The nanobody covered a largely helical surface of its target, a response regulator from Desulfovibrionales. One helix presented arginines among hydrophobic side chains, and another offered an aliphatic patch with acidic residues nearby.

Target sequence: MDAINVLLIDDEEAFVTTLQERLELRGLNARVALDGRTGLQMIEADPPDVVVLDLRMPGISGTDVLRRIRAQWPGMPVIMLSGHGSDQDFESCMNLGASVYHKKPLDIAVLLESILSVVQGPVPTL

Starting nanobody: EVQLVESGGGLVQAGGSLRLSCAASGFTVSNYLMDWYRQAPGKQRVVVASILATGWTLYSNSVKGRFTISRDNAKNTVYLQMNSLKPEDTAVYYCAAEPPGGIRPGKYYWGQGTQVTVSS

Predicted starting complex, target first:
């Protein structure tokens, strides 16, 4: 089974670097972009299997990044993360085609399950 | 009160096998992310195998194909089957449960550890 390639797009460097390390220690390949523009450039250069995307970022917002991904890479799953997003933020992300939306703080187990579900489908038996 | 108790460690020659057990009390193992970590002398404690509540398993690159994590829900116990052991697998092995409440370092429930020594 090939390692899952994850792109993390989040401007909170300490958070996202910790998350990257925890994913890589468990055998996933994780790259980090600290802003939306860099994230989009990295997707274009080397498409990941899944994008984990922060909703609130300076510059290009998470919803703008999500819109661009849906337009240019419609089969690419996007998992949204949000600190204190509103119900309207949730609805907007899901209407734009996010695969999953989670509020922070988020258990690593929940994130890992979301990544595996959107990339590989149903949980293997046993 | 949460408790994790590891057993099954020992001395084994390279190429051998061991099976570690982690008996849990105070919580149900099938509801949590359960990890095996190891700490070699002078090194940081690192995860080597994980089993998610949903049953997905994940492995570090250093142990893929050699180690298998599993659980027995009736016994509330997590196992680590270690095959094709190498001297670099020598470490104290810890069972850990990922706490609820977010992606935060340093707040895990830990066992006391069991020593695995692999001789060349």
């Amino acid at each position: 089974m090939d390692a899952i390639n994850v792109l993390l797009i989040d401007d909170e460097e300490a958070f996202v670097t910790t998350l990257q390390e925890r994913l890589e220690l468990r055998g996933l390949n994780a790259r980090v972009a600290l802003d939306g523009r860099t994230g989009l450039q990295m997707i274009e250069a080397d498409p990941p299997d899944v994008v984990v995307l922060d909703l609130r970022m300076p510059g290009i917002s998470g919803t703008d990044v999500l819109r661009r991904i849906r337009a240019q890479w419609p089969g690419m799953p996007v998992i949204m993360l949000s600190g204190h997003g509103s119900d309207q933020d949730f609805e907007s992300c899901m209407n734009l085609g996010a695969s999953v939306y989670h509020k922070k703080p988020l258990d690593i187990a929940v994130l890992l399950e979301s990544i595996l579900s959107v990339v590989q489908g149903p949980v293997p038996t046993l | 009160e949460v408790q994790l108790v590891e057993s099954g460690g020992g001395l084994v020659q390279a190429g051998g096998s061991l099976r570690l057990s982690c008996a849990a009390s105070g919580f149900t193992v099938s509801n949590y992310l359960m990890d095996w970590y190891r700490q070699a002398p002078g090194k940081q404690r690192v995860v080597v195998a994980s089993i998610l509540a949903t049953g997905w398993t994940l492995y570090s690159n250093s142990v893929k194909g050699r180690f298998t994590i599993s659980r027995d829900n009736a016994k509330n116990t997590v196992y680590l089957q270690m095959n094709s052991l190498k001297p670099e697998d020598t470490a104290v092995y810890y069972c850990a449960a990922e706490p609820p409440g977010g992606i935060r370092p340093g707040k895990y429930y830990w066992g006391q550890g069991t020593q695995v020594t692999v001789s060349s």

All structures and outcomes here were computed, and none was tested experimentally. Numbering is sequential along each chain, not an antibody scheme, and mutations always refer to the binder.

At the start, CDR2 lay against target L112, E113 and L116, while CDR3 reached target F15, L19 and I108. Binder D35 and E98 formed salt bridges with target R26 and R22, respectively.

## Variant 1: T54L and R104P

In CDR2, T54 packed against target E113 and hydrogen-bonded to it, while R104 in CDR3 only grazed target R22. The binder bearing T54L and R104P was predicted to engage the target more tightly than the start did, and became the running best. L54 still lay against E113, now with a backbone hydrogen bond. Binder A53 gained a backbone bond to E113 and P105 settled against R22, although I103 lost its bond to target L106. Proline may have steadied the loop, but neither mutation was tested alone.

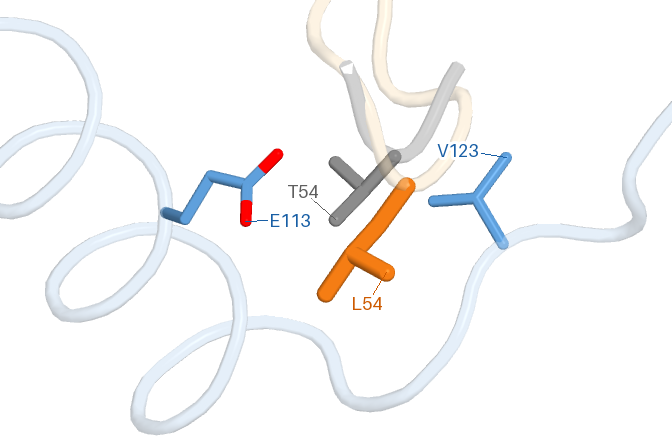
T54L beside target E113 and V123, with the old side chain gray, the new one orange and target residues blue. These views use one predicted model apiece and draw its polar contacts as dashes; the text follows the consensus of the predictions, so the two can differ.

## Variant 2: L52K and W56T

In CDR2, L52 rested on target L112 and E113, and W56 covered target L116 and G121 through V123. The L52K/W56T variant probably bound far less strongly than the running best. It could not be placed reliably. Burying a lysine beside L112 may have been costly, as may shrinking the tryptophan.

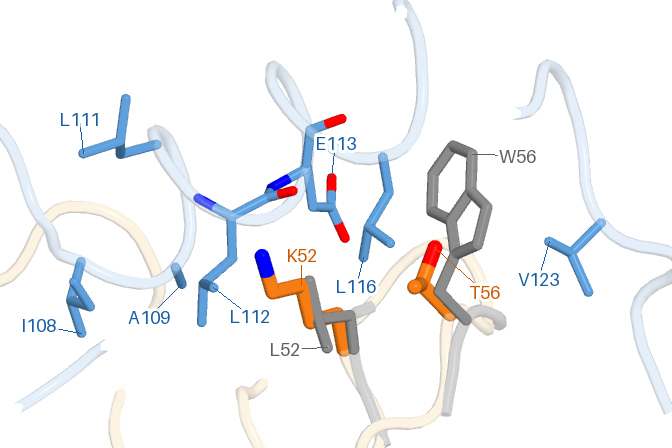
L52K and W56T, overlaid on the earlier pose, near target L112, E113, L116 and V123.

## Variant 3: A53K and G101K

A53 in CDR2 and G101 in CDR3 made backbone hydrogen bonds to target E113 and D107, respectively. Taken together, A53K and G101K appeared roughly binding-neutral in the prediction and were not kept. Both bonds survived, presumably because neither needed a side chain. Around target R26, binder L33 gained packing and S50 lost a hydrogen bond.

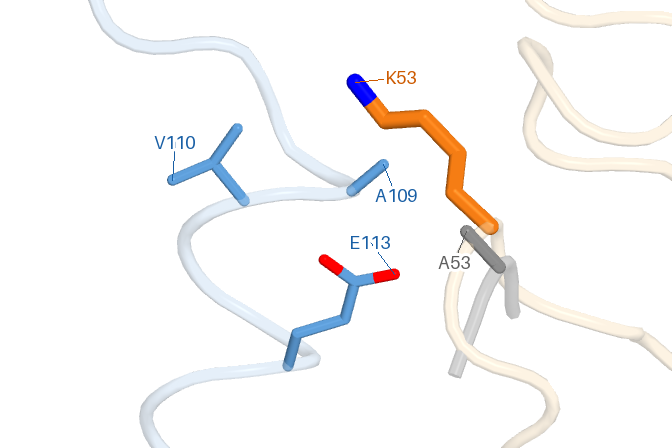
A53K with target A109, V110 and E113.

## Variant 4: W56S and G102V

W56 lay across target L116 and the following segment, while the backbone of CDR3 G102 bonded to target D107. For the W56S/G102V variant, the predicted strength of binding shrank sharply. No dependable pose emerged. Lost aromatic packing or a branched residue straining the glycine-rich turn could each have contributed.

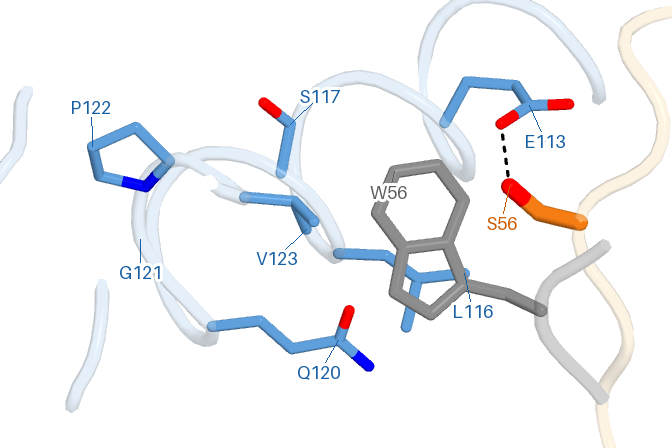
W56S with target L116 and Q120 through V123.

## Variant 5: W56G

W56G alone removed the indole that covered target L116 and G121 through V123. The computed affinity trailed that of the running best. Glycine merely brushed L116, and nothing was gained elsewhere, suggesting that the lost packing went uncompensated.

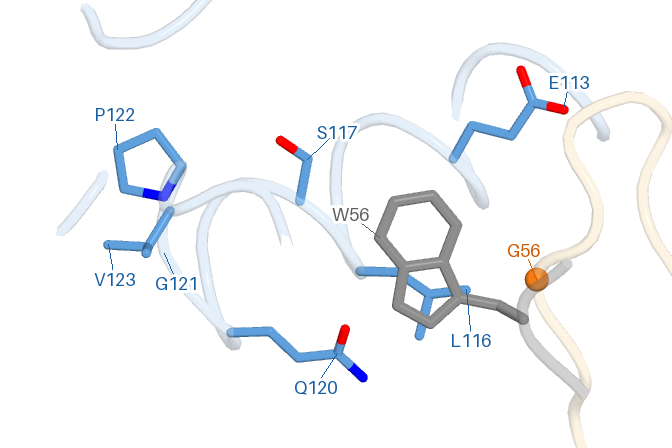
W56G near target L116, G121, P122 and V123.

## Variant 6: P99E

P99 in CDR3 had no persistent contact with the target. The binder bearing P99E was modelled to engage about as tightly as the running best, which stayed in place. E99 found no partner either, but other contacts shifted. Binder G101 and G102 released target D107, and binder E98 lost a salt bridge to target R26 and approached the like-charged D107. New contacts from binder L52 to target A109 and binder I103 to target R22 may have offset this.

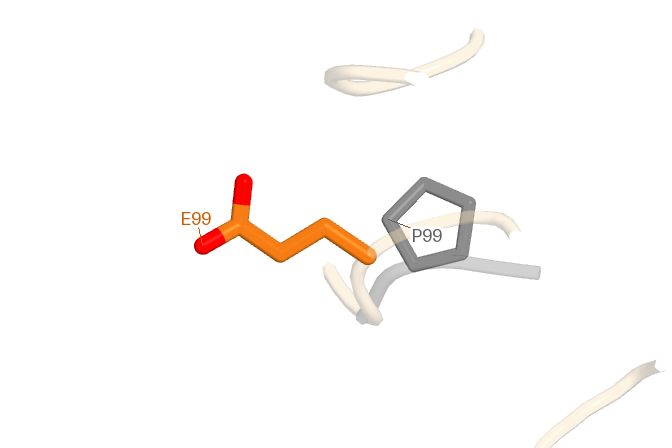
P99E, with no target residue near enough to draw.

## Variant 7: A53K and G101A

This pair again replaced the residues whose backbones bonded to target E113 and D107. The A53K/G101A variant probably bound about as strongly as the running best, and was not carried forward. K53 kept its backbone bond and added a salt bridge to D107. That perhaps balanced the loss of D107 bonds from binder positions 101 and 102, and the approach of binder E98 to the same carboxylate.

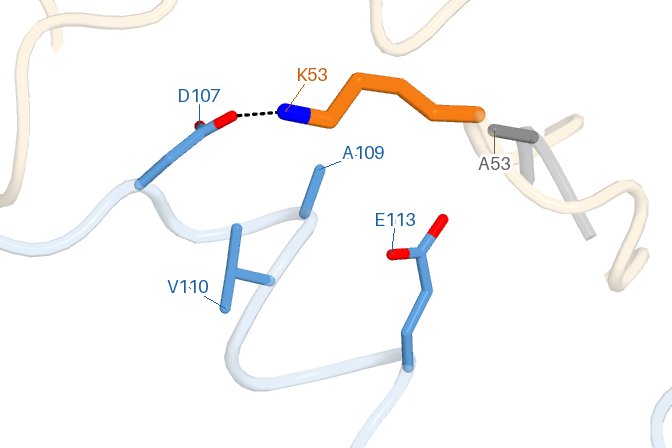
A53K with target D107, A109, V110 and E113.

## Variant 8: W56S

Here a small polar side chain replaced the tryptophan lying over target L116 and G121 through V123. Taken on its own, W56S appeared to strongly disfavor predicted binding. S56 hydrogen-bonded to target E113, while binder A53 lost its bond to that residue. Serine may thus have disturbed the E113 network as well as surrendering packing. The large loss in variant 4 therefore need not have involved G102V.

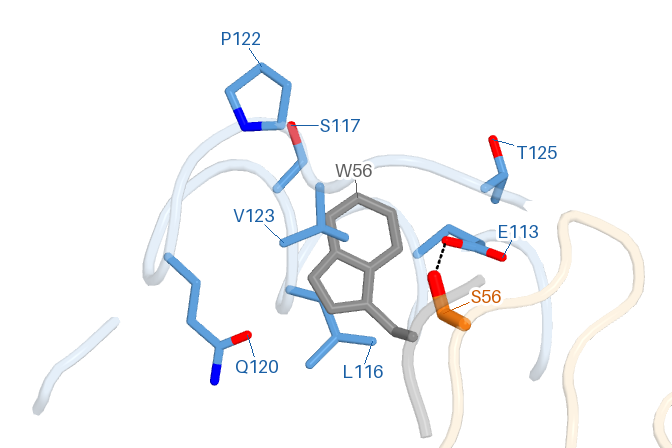
W56S beside target E113, L116, S117 and V123.

## Variant 9: A53D and G101R

A53 and G101, the backbone partners of target E113 and D107, received an acid and a base. For the A53D/G101R variant, the computed strength of binding fell steeply, and its position on the target was uncertain. Since lysines had been tolerated at both sites, repulsion between binder D53 and target E113 seemed plausible, though the arginine could not be excluded.

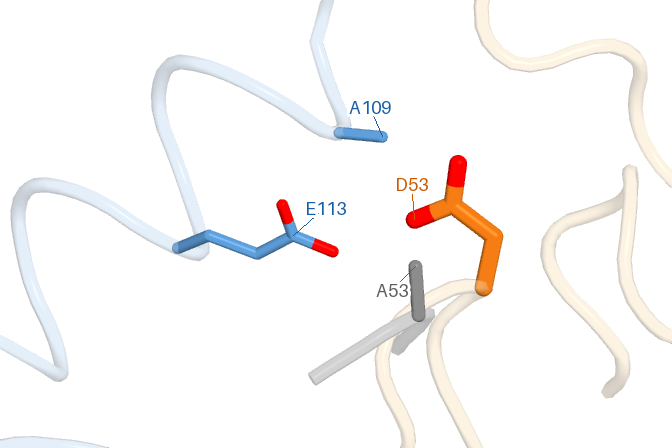
A53D with target A109 and E113.

## Variant 10: E98W and G101H

In CDR3, E98 bridged target R22 and R26 and touched target I108, while G101 bonded to target D107. The predicted affinity conferred by E98W and G101H trailed far behind that of the running best. There was no trustworthy complex to inspect. Replacing the arginines' counter-charge with a bulky ring was the likelier cause, but it was not isolated.

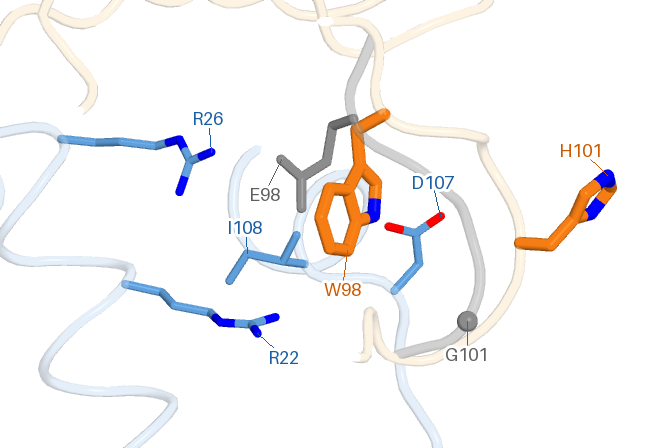
E98W and G101H among target R22, R26, D107 and I108.

## Variant 11: L58F and P104M

L58 in CDR2 nestled among target R26, L28, L112 and L116, whereas P104 skimmed target R22. The binder bearing L58F and P104M was predicted to engage much less tightly than the running best, with no well-defined pose. Phenylalanine may have overfilled the leucine's site, or methionine may have loosened CDR3.

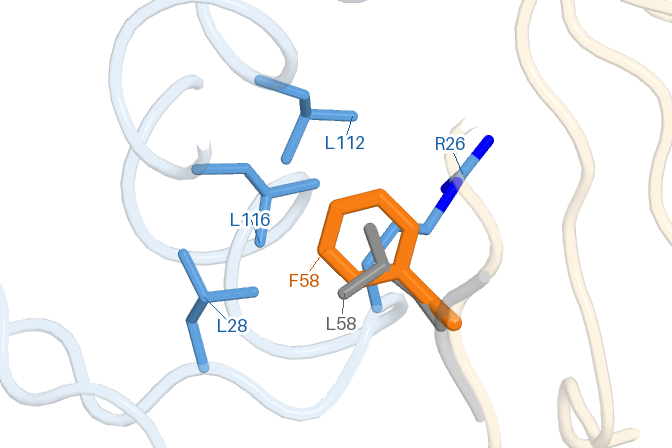
L58F with target R26, L28, L112 and L116.

## Variant 12: L52Y

Binder L52 sat against target L112 and E113. The L52Y variant probably bound far less strongly, and the prediction did not settle on an arrangement. Together with the lysine in variant 2, this suggested a site suited to a compact, nonpolar side chain.

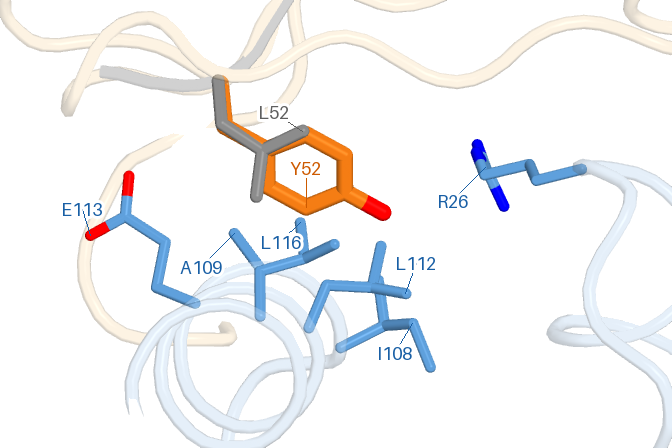
L52Y, overlaid on the earlier pose, near target A109, L112 and E113.

## Variant 13: D35Y

D35 in CDR1 formed a salt bridge with target R26. Taken on its own, D35Y appeared to disfavor modelled binding heavily. The binder could not be positioned with confidence. Tyrosine removed the charge and added bulk, and either could have upset the packing around R26.

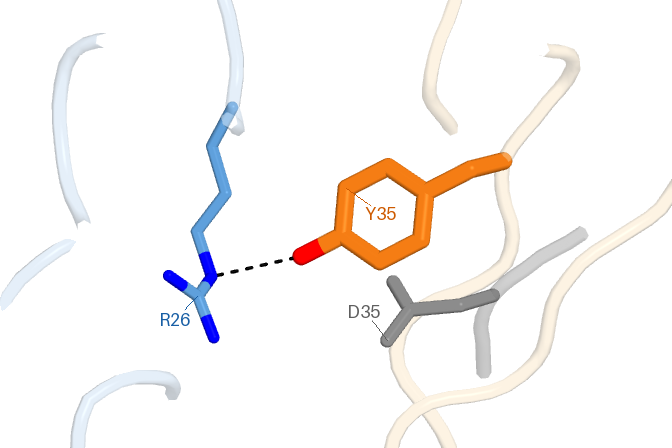
D35Y beside target R26.

## Variant 14: A53P

Binder A53 met target E113 through its backbone. For the A53P variant, the predicted strength of binding grew, and it became the running best. Proline, which has no amide hydrogen, gave up that bond but packed against target A109. Binder L52 also reached A109, and binder L33 met target R26. The ring probably supplied nonpolar contact while holding CDR2 in a suitable shape.

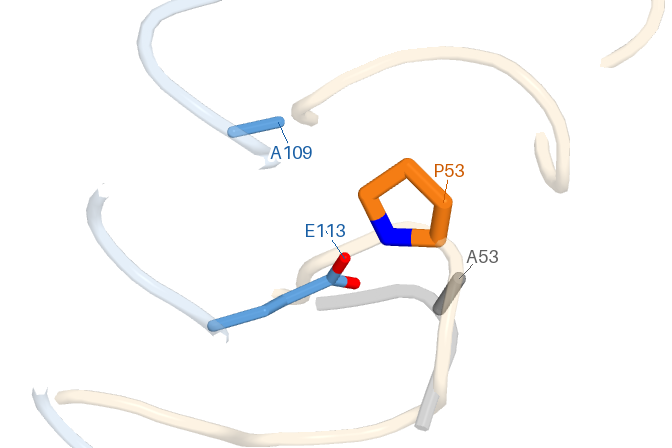
A53P with target A109 and E113.

## Variant 15: W56G and P104E

With P53 in place, W56 spread over target E113, L116, S117 and Q120 through V123, while P104 still only grazed target R22. The computed affinity conferred by W56G and P104E exceeded that of the running best, and both were kept. G56 touched the target only lightly, as did E104, near target T18 and R22. Binder G102 exchanged its bond to target D107 for one to the target I108 backbone, and the binder I103 backbone bonded to R22. Binder E98 lost its bridge to target R26.

Glutamate may have suited the positive surroundings of R22, although it formed no salt bridge. The contacts did not fully explain the contrast with variant 5, since both P53 and E104 now accompanied the glycine.

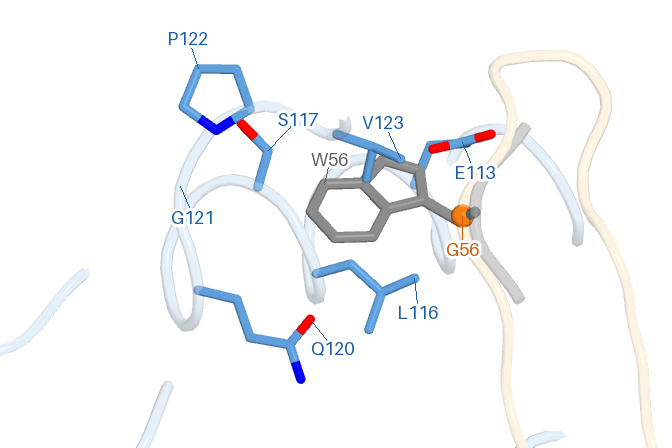
W56G near target E113, L116 and V123.

## The overall best

Variant 15 ranked highest, with predicted binding far better than the start and a confidently modelled interface. Its net mutations were A53P, T54L, W56G and R104E.

Final nanobody: EVQLVESGGGLVQAGGSLRLSCAASGFTVSNYLMDWYRQAPGKQRVVVASILPLGGTLYSNSVKGRFTISRDNAKNTVYLQMNSLKPEDTAVYYCAAEPPGGIEPGKYYWGQGTQVTVSS

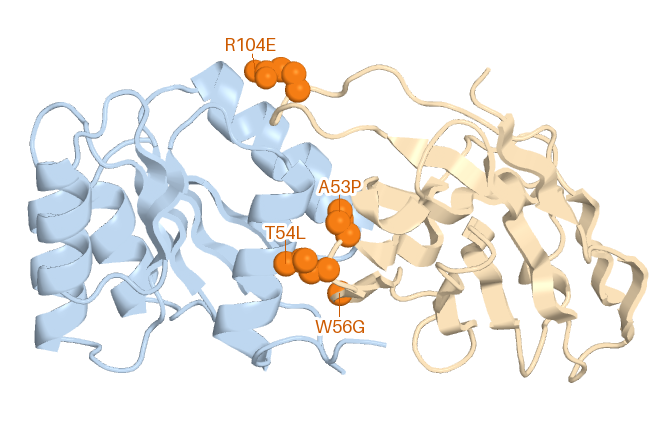
The final complex, with the target pale blue, the binder pale orange and side chains that differ from the start as orange spheres.

## What this target wants

The predictions favored aliphatic side chains on the target's hydrophobic surface: binder L52 against A109 and L112, binder L58 among L28, L112 and L116, and binder I103 against F15, L19 and I108. They also favored keeping acids at binder positions 35 and 98, facing target R26 and R22. Proline suited position 53, while backbone groups in CDR2 and CDR3 satisfied target E113 and L106 through I108. Leucine at 54 and glutamate at 104 were favored only as members of pairs.

The predictions argued against tyrosine at binder positions 35 or 52 and serine at 56. From paired mutations, and so less firmly, they also disfavored K52, D53, F58 and W98. Removing the tryptophan at 56 was costly by itself, and glycine there came out ahead only alongside P53 and E104.